The target was 3 beta-hydroxysteroid dehydrogenase/Delta 5-->4-isomerase from Mycobacterium.

Target sequence: MRTLVTGSSGHLGEALVRSLRERGAEVIGLDRRPSKWTNVVGSVNDPVLLGDVMLGVEVVFHTATLHKPQLAFVPSHEFVETNISGTHHLLQAAAAANVRSFVMTSSTTVFGDALVLPAGEPAAWIDESVVPVPKNIYGVTKAAAEDMCHLAHRNDGLACVVLRVARFFAECDDMPDEYDGRSDDNIKANEYACRRVALEDAVDAHLRAARRAPSLGFARYVISATTPFTREDMAELRTGAAAVLARRVPRAAAVWAERGWRFPDRLDRVYVNARARRELGWNPRFDLNALAERVAQGQPVRTPLSQLVGAKEYASSSYHVGVFHPARNERSAKAHRGQCAGVTPRNQHPATVARSRSRQAQRLVAEA

Starting minibinder sequence: MKKEEIDKRIKEIRDQLISLYAEQYEANVEYDKEEEKGGKGSEKKMKKLEKQLKEIEEQMAVIRPEKEAALKELKK

In silico complex, binder last:
Amino acid sequence: MRTLVTGSSGHLGEALVRSLRERGAEVIGLDRRPSKWTNVVGSVNDPVLLGDVMLGVEVVFHTATLHKPQLAFVPSHEFVETNISGTHHLLQAAAAANVRSFVMTSSTTVFGDALVLPAGEPAAWIDESVVPVPKNIYGVTKAAAEDMCHLAHRNDGLACVVLRVARFFAECDDMPDEYDGRSDDNIKANEYACRRVALEDAVDAHLRAARRAPSLGFARYVISATTPFTREDMAELRTGAAAVLARRVPRAAAVWAERGWRFPDRLDRVYVNARARRELGWNPRFDLNALAERVAQGQPVRTPLSQLVGAKEYASSSYHVGVFHPARNERSAKAHRGQCAGVTPRNQHPATVARSRSRQAQRLVAEA
Amino acid sequence: MKKEEIDKRIKEIRDQLISLYAEQYEANVEYDKEEEKGGKGSEKKMKKLEKQLKEIEEQMAVIRPEKEAALKELKK
Repeated sequence: MRTLVTGSSGHLGEALVRSLRERGAEVIGLDRRPSKWTNVVGSVNDPVLLGDVMLGVEVVFHTATLHKPQLAFVPSHEFVETNISGTHHLLQAAAAANVRSFVMTSSTTVFGDALVLPAGEPAAWIDESVVPVPKNIYGVTKAAAEDMCHLAHRNDGLACVVLRVARFFAECDDMPDEYDGRSDDNIKANEYACRRVALEDAVDAHLRAARRAPSLGFARYVISATTPFTREDMAELRTGAAAVLARRVPRAAAVWAERGWRFPDRLDRVYVNARARRELGWNPRFDLNALAERVAQGQPVRTPLSQLVGAKEYASSSYHVGVFHPARNERSAKAHRGQCAGVTPRNQHPATVARSRSRQAQRLVAEA
Repeated sequence: MKKEEIDKRIKEIRDQLISLYAEQYEANVEYDKEEEKGGKGSEKKMKKLEKQLKEIEEQMAVIRPEKEAALKELKK
């Protein structure tokens, strides 16, 4: 089975390529950045390139999008160009090539303001029935890309599955210990209750999506760790989340207490993965109970695949002009980022990372 | 042409194009490195790289009719 993976140098991209290769699939990785996992260094905004790499492709995994951390330094129009125009070009190429399955990686970020109900209301029970209310250009452009997948199915018959994936990044998002005295491990373990998915489970979801796409036609799924909480818990989660944890996952509460870890006082929402489990035959391995057992046994919070993939730099995209594309012939005058704890922010730390990677990001933003 | 023969030809064309994209990328990276260095040695290397890039583009252009023909056969 011939497979195309866009974003092959990113976390999920690499994970997919690794998994596919281990399964004996023919895999073409496409990314703007070079890596062992990328066969073709190029842009999803290059229709001629897309037409060429799409030849004989049966399955597409589209992970090549700008991500939320890039909001800090990437101009809005680049989000539009990558996430919307890029997706459009890819869909056109896939349809023209008679691709059997197109799987798009979206984000739970599309929900936006739907994730937090007014004060006094229960925590939000977030499933596929919830209407997205995006609140930034990343969310807007992902939501638009989802609609383009739907349109491609409607108009061209392309089987498309959209996966609204919860957080799976390994990187430290903030300075160490800025989490109100909680360690990065504490924070990421807590997230399995309400907003995270293991990279292994995300990969599995994608693979299953690909298999089911033909029969589904078009579908959207929330891809998250299985929440331990029920609808009956939602009100109490806004006021006494630690007590709910102790009731629903006593093993996790005990493990956290032993380590001096803390659970948040309140949660605003949980993600509900029931539709994905039912319709994709997907059974995620890593929930809060599984994480508690791993921690109790001295295992890292980071799951094995996440350890293999490692940290990625989001600030270093230099494909502004097309490094190897005809744009070189038009080049006139120069026109133009846990294991964060394991690398003691040196590599991911503002001081060290910023000097080498931030300068590239600043130049990229300025040239955009 | 039989479906199996068409599929084989499409795979061959794709593999050829992917190889050319890889070569193109490497030549561009080397061109950028030489441009940063400068000097007479670099200018000579850059001219060789420019010729290589042009030849890659010409090879791609030769493949394009074969690609289009294979795609037309696939649609039947």

All structures and binding outcomes described here were predicted by a model rather than measured.

## Design 1: Ile10Leu

Ile10, on the binder's first helix, rested against target Leu55. With Ile10Leu, the binder was predicted to bind about as tightly. Leucine only grazed Leu55, suggesting that a close fit here mattered little. The starting sequence remained the working design.

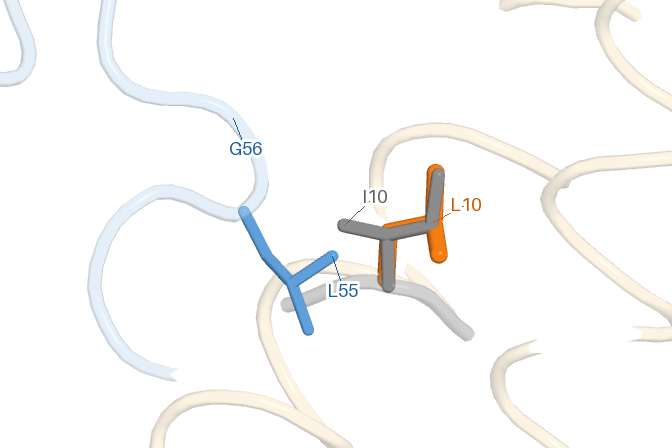
Ile10Leu near target Leu55 and Gly56, with the old side chain gray, the new one orange and target residues blue. These views use one predicted model apiece and draw its polar contacts as dashes; the text follows the consensus of the predictions, so the two can differ.

## Design 2: Lys11Gln

Lys11, on the first helix, formed a salt bridge with Glu26 in a target strand. Lys11Gln left predicted binding about equal and was not kept. Glutamine merely brushed target Arg2 and Glu26, so the bridge seemed dispensable.

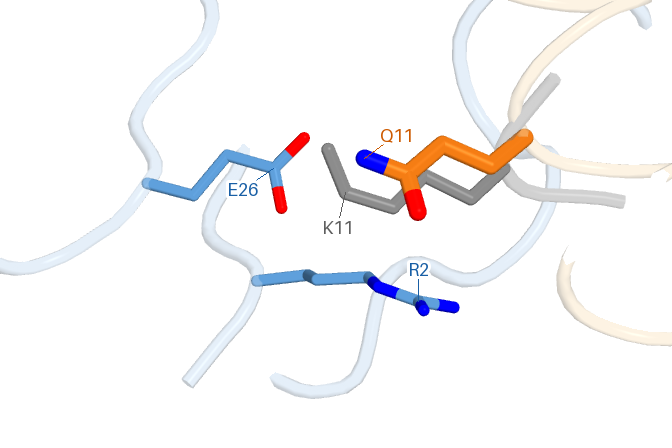
Lys11Gln beside target Arg2 and Glu26.

## Design 3: Glu35Ser

Glu35, farther along the first helix, had no lasting target contact. When Glu35Ser went in, predicted affinity held. Serine found no partner either and was not adopted.

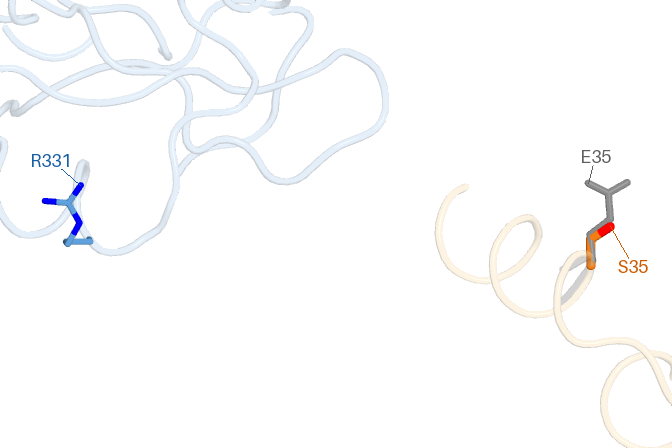
Glu35Ser with target Arg331.

## Design 4: Lys11Val

Valine replaced the lysine paired with target Glu26. With Lys11Val, the binder was predicted to bind more tightly, and this became the working design. Valine lay against target Arg2, and in the shifted pose binder Asp7 formed a salt bridge with that arginine. Since glutamine had also removed the positive charge without benefit, the gain probably came from the new contacts.

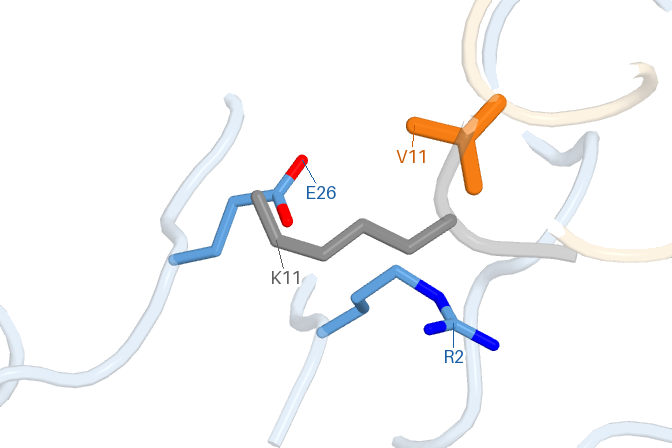
Lys11Val beside target Arg2 and Glu26.

## Design 5: Leu17Phe/Ile18Val

Midway along the first helix, Leu17 touched target Asp52, while Ile18 touched target Ile28 and Val40. Leu17Phe/Ile18Val left the protein a stronger predicted binder, and both substitutions joined Lys11Val in the working design.

Phe17 reached target Leu55 as well as Asp52, and Val18 sat against target Val40 and Val53. As the pose adjusted, binder Ile13 met Leu55, binder Arg14 hydrogen-bonded to the Leu55 backbone, and binder Tyr21 met Val53, although Asp7 lost its salt bridge. A larger side chain beside a smaller one may have seated the helix better, but neither substitution was tested alone.

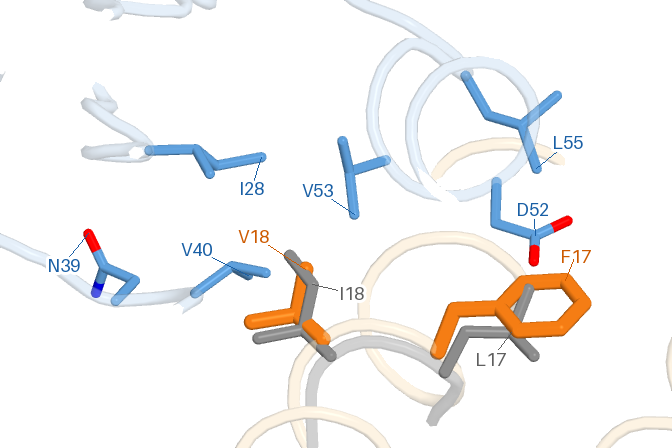
Leu17Phe/Ile18Val among target Ile28, Val40, Asp52, Val53 and Leu55.

## Design 6: Arg14Ser/Asn28Leu

Besides bonding to the target backbone, binder Arg14 formed a salt bridge with target Glu26 and lay across Ile28, Val53 and Leu55, close to the like charge of Arg2. Binder Asn28 had no regular partner. When Arg14Ser/Asn28Leu went in, predicted affinity fell, and the pair was dropped.

Serine kept only the backbone bond. Binder Val11 and Phe17 also parted from target Arg2 and Leu55, respectively. Losing arginine's charge and reach probably outweighed a new salt bridge from binder Asp15 to Arg2, though Asn28Leu may have contributed.

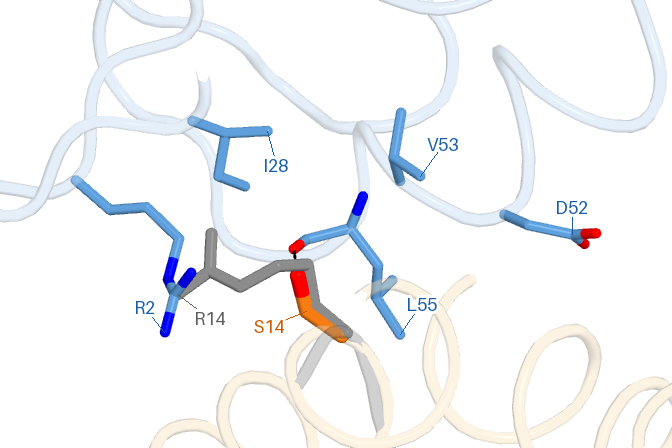
Arg14Ser near target Arg2, Ile28, Val53 and Leu55, with the old binder laid onto the new pose.

## Design 7: Tyr21Gln

Tyr21, on the first helix, nestled among target Val40, Leu49, Asp52 and Val53 and hydrogen-bonded to Asp52. With Tyr21Gln, the binder was predicted to bind far less tightly, so tyrosine stayed. The variant could not be placed reliably, leaving its contacts unknown. Flexible, polar glutamine was presumably a poor replacement for a ring on this largely hydrophobic patch.

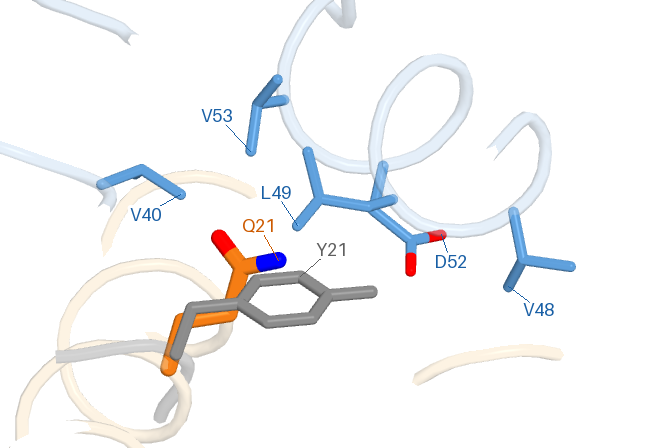
Tyr21Gln laid onto the earlier pose, near target Val40, Leu49, Asp52 and Val53.

## Design 8: Ile10Phe/Arg14Ser

Binder Ile10 touched target Leu55, while Arg14 spanned the target from Glu26 to Leu55. Ile10Phe/Arg14Ser left the protein a weaker predicted binder and was set aside. Phe10 still touched Leu55, and Ser14 hydrogen-bonded to target Arg2 and the backbone of Val53 and Leu55. The Glu26 salt bridge and arginine's packing were again missing, making the shared Arg14Ser a likely but unproven cause.

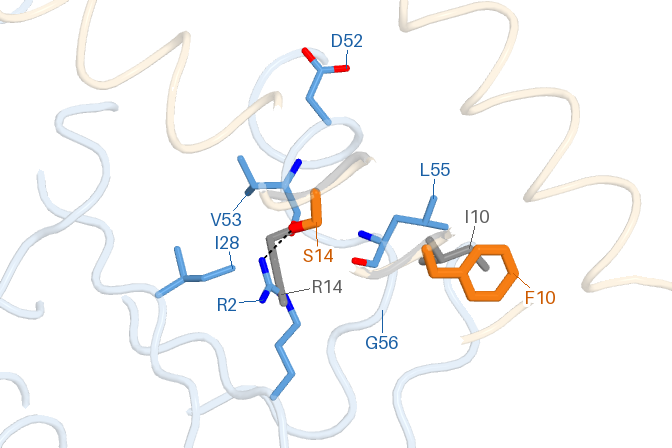
Ile10Phe/Arg14Ser near target Arg2, Val53, Leu55 and Gly56, with the old binder overlaid on the new pose.

## Design 9: Tyr21Leu

Leucine replaced the ring lying on target Val40, Leu49, Asp52 and Val53. When Tyr21Leu went in, computed affinity fell, and the working design stood. Leucine retained Val40 and Leu49 but lost Val53 and Asp52, including the hydrogen bond. The drop was smaller than with glutamine, suggesting that hydrophobic bulk did part of tyrosine's job.

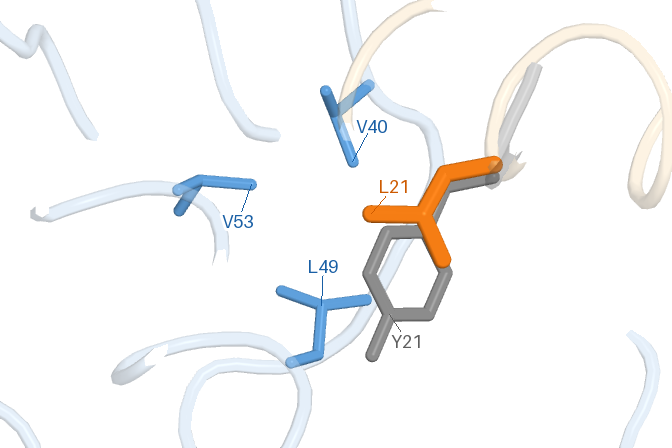
Tyr21Leu near target Val40, Leu49 and Val53, with the old binder laid onto the new pose.

## Design 10: Arg14Gln/Pro65Ala

Binder Arg14 engaged target Glu26, Ile28, Val53 and Leu55, whereas Pro65, on the second helix, made no sustained contact. With Arg14Gln/Pro65Ala, the binder was expected to bind less tightly, and neither substitution was kept. Glutamine touched target Arg2, Ile28 and Leu55 and bonded to Arg2 and the backbone of Val53 and Leu55. This apparently could not offset losing the Glu26 bridge and binder Phe17's contact with Leu55, although Pro65Ala was not tested separately.

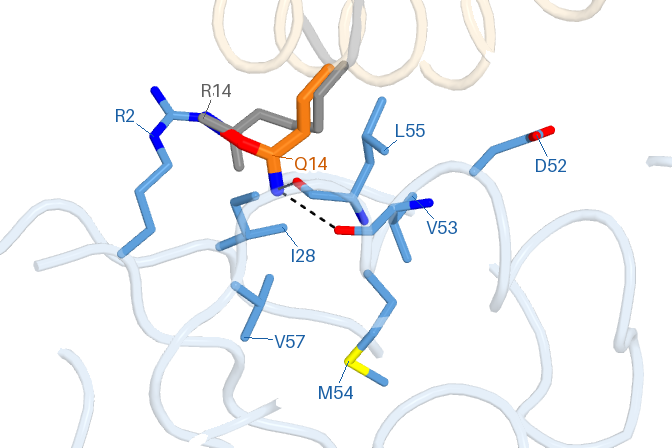
Arg14Gln near target Arg2, Ile28, Val53 and Leu55, with the old binder overlaid on the new pose.

## Design 11: Glu50Leu

Glu50, on the second helix, had no consistent target partner. Glu50Leu left the protein about as good a predicted binder and was not adopted. Leucine met target Glu330 and binder Asp32 paired with target Arg328, but these contacts outside the main site seemed to add little.

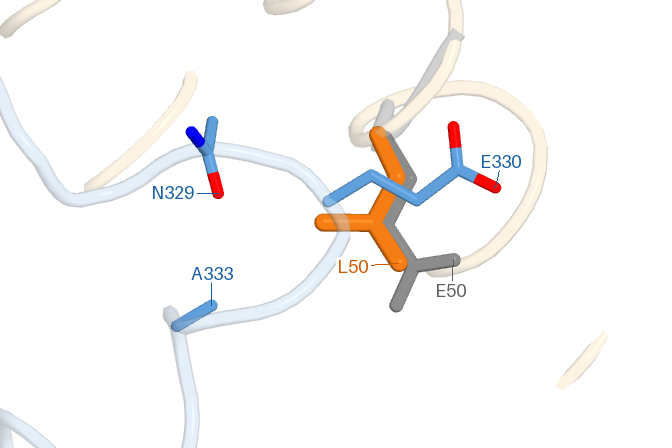
Glu50Leu near target Asn329, Glu330 and Ala333, with the old binder laid onto the new pose.

## Design 12: Arg14Leu

Leucine replaced the arginine linking target Glu26 and the Leu55 backbone. When Arg14Leu went in, predicted affinity fell sharply, so arginine stayed. Leucine touched target Arg2, Ile28 and Val53 but made neither polar link, and binder Val11 and Phe17 lost contacts. The serine and glutamine variants had kept the backbone bond, which may explain their smaller losses.

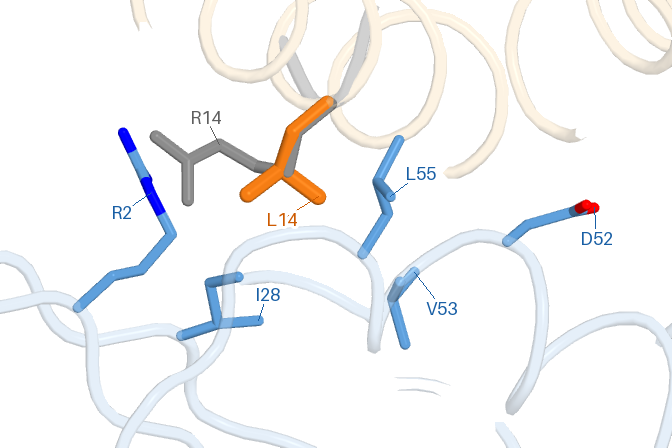
Arg14Leu near target Arg2, Ile28, Val53 and Leu55, with the old binder overlaid on the new pose.

## Design 13: Lys51Phe

Lys51, on the second helix, made no persistent target contact. With Lys51Phe, the binder was modelled to bind about as tightly. The ring likewise found nothing to rest against and was not kept.

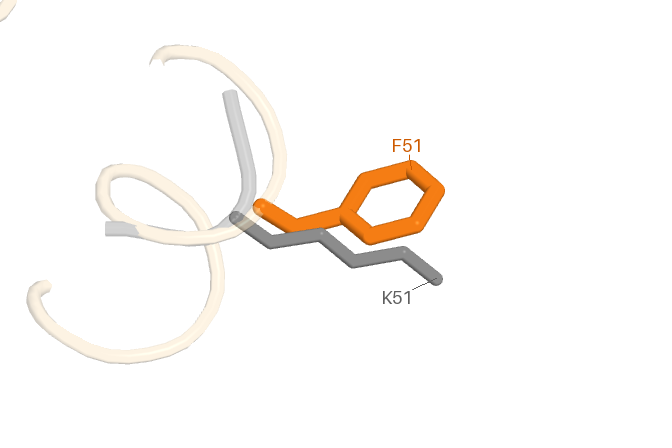
Lys51Phe, with no target residue close enough to draw.

## Design 14: Lys75Glu

Lys75, near the binder's C-terminus, only skimmed target Ala96. Lys75Glu left predicted binding about equal and was not retained. Glutamate made no stable contact, so charge here probably mattered little.

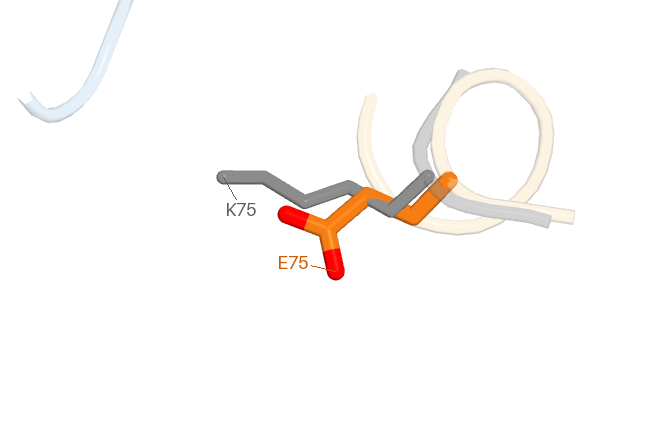
Lys75Glu, with the old binder laid onto the new pose and no target residue near enough to draw.

## The best design

The best design carried Lys11Val/Leu17Phe/Ile18Val and was predicted to bind more tightly than the starting binder, with a confidently modelled interface.

Final sequence: MKKEEIDKRIVEIRDQFVSLYAEQYEANVEYDKEEEKGGKGSEKKMKKLEKQLKEIEEQMAVIRPEKEAALKELKK

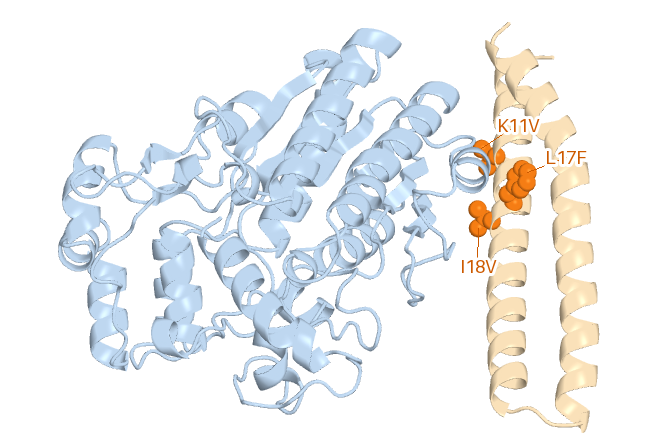
The final complex, with the target pale blue, the binder pale orange and the Lys11Val/Leu17Phe/Ile18Val side chains as orange spheres.

## What this target wanted

The predictions favored a helix covering the target's hydrophobic Ile28, Val40, Leu49, Val53 and Leu55, anchored by two binder residues combining packing with polar bonds. Position 14 favored arginine, which reached both target Glu26 and the Leu55 backbone. Position 21 favored tyrosine, which covered the patch and bonded to target Asp52. Valine suited position 11, as did phenylalanine at 17 together with valine at 18. Binder Tyr25 and Leu71 added packing, and Arg64 and Lys67 formed salt bridges with Asp52, though these four were never varied.

The predictions argued against shorter, uncharged residues at 14, especially leucine, and against removing the ring at 21, especially for glutamine. Substitutions away from the main site brought no predicted gain.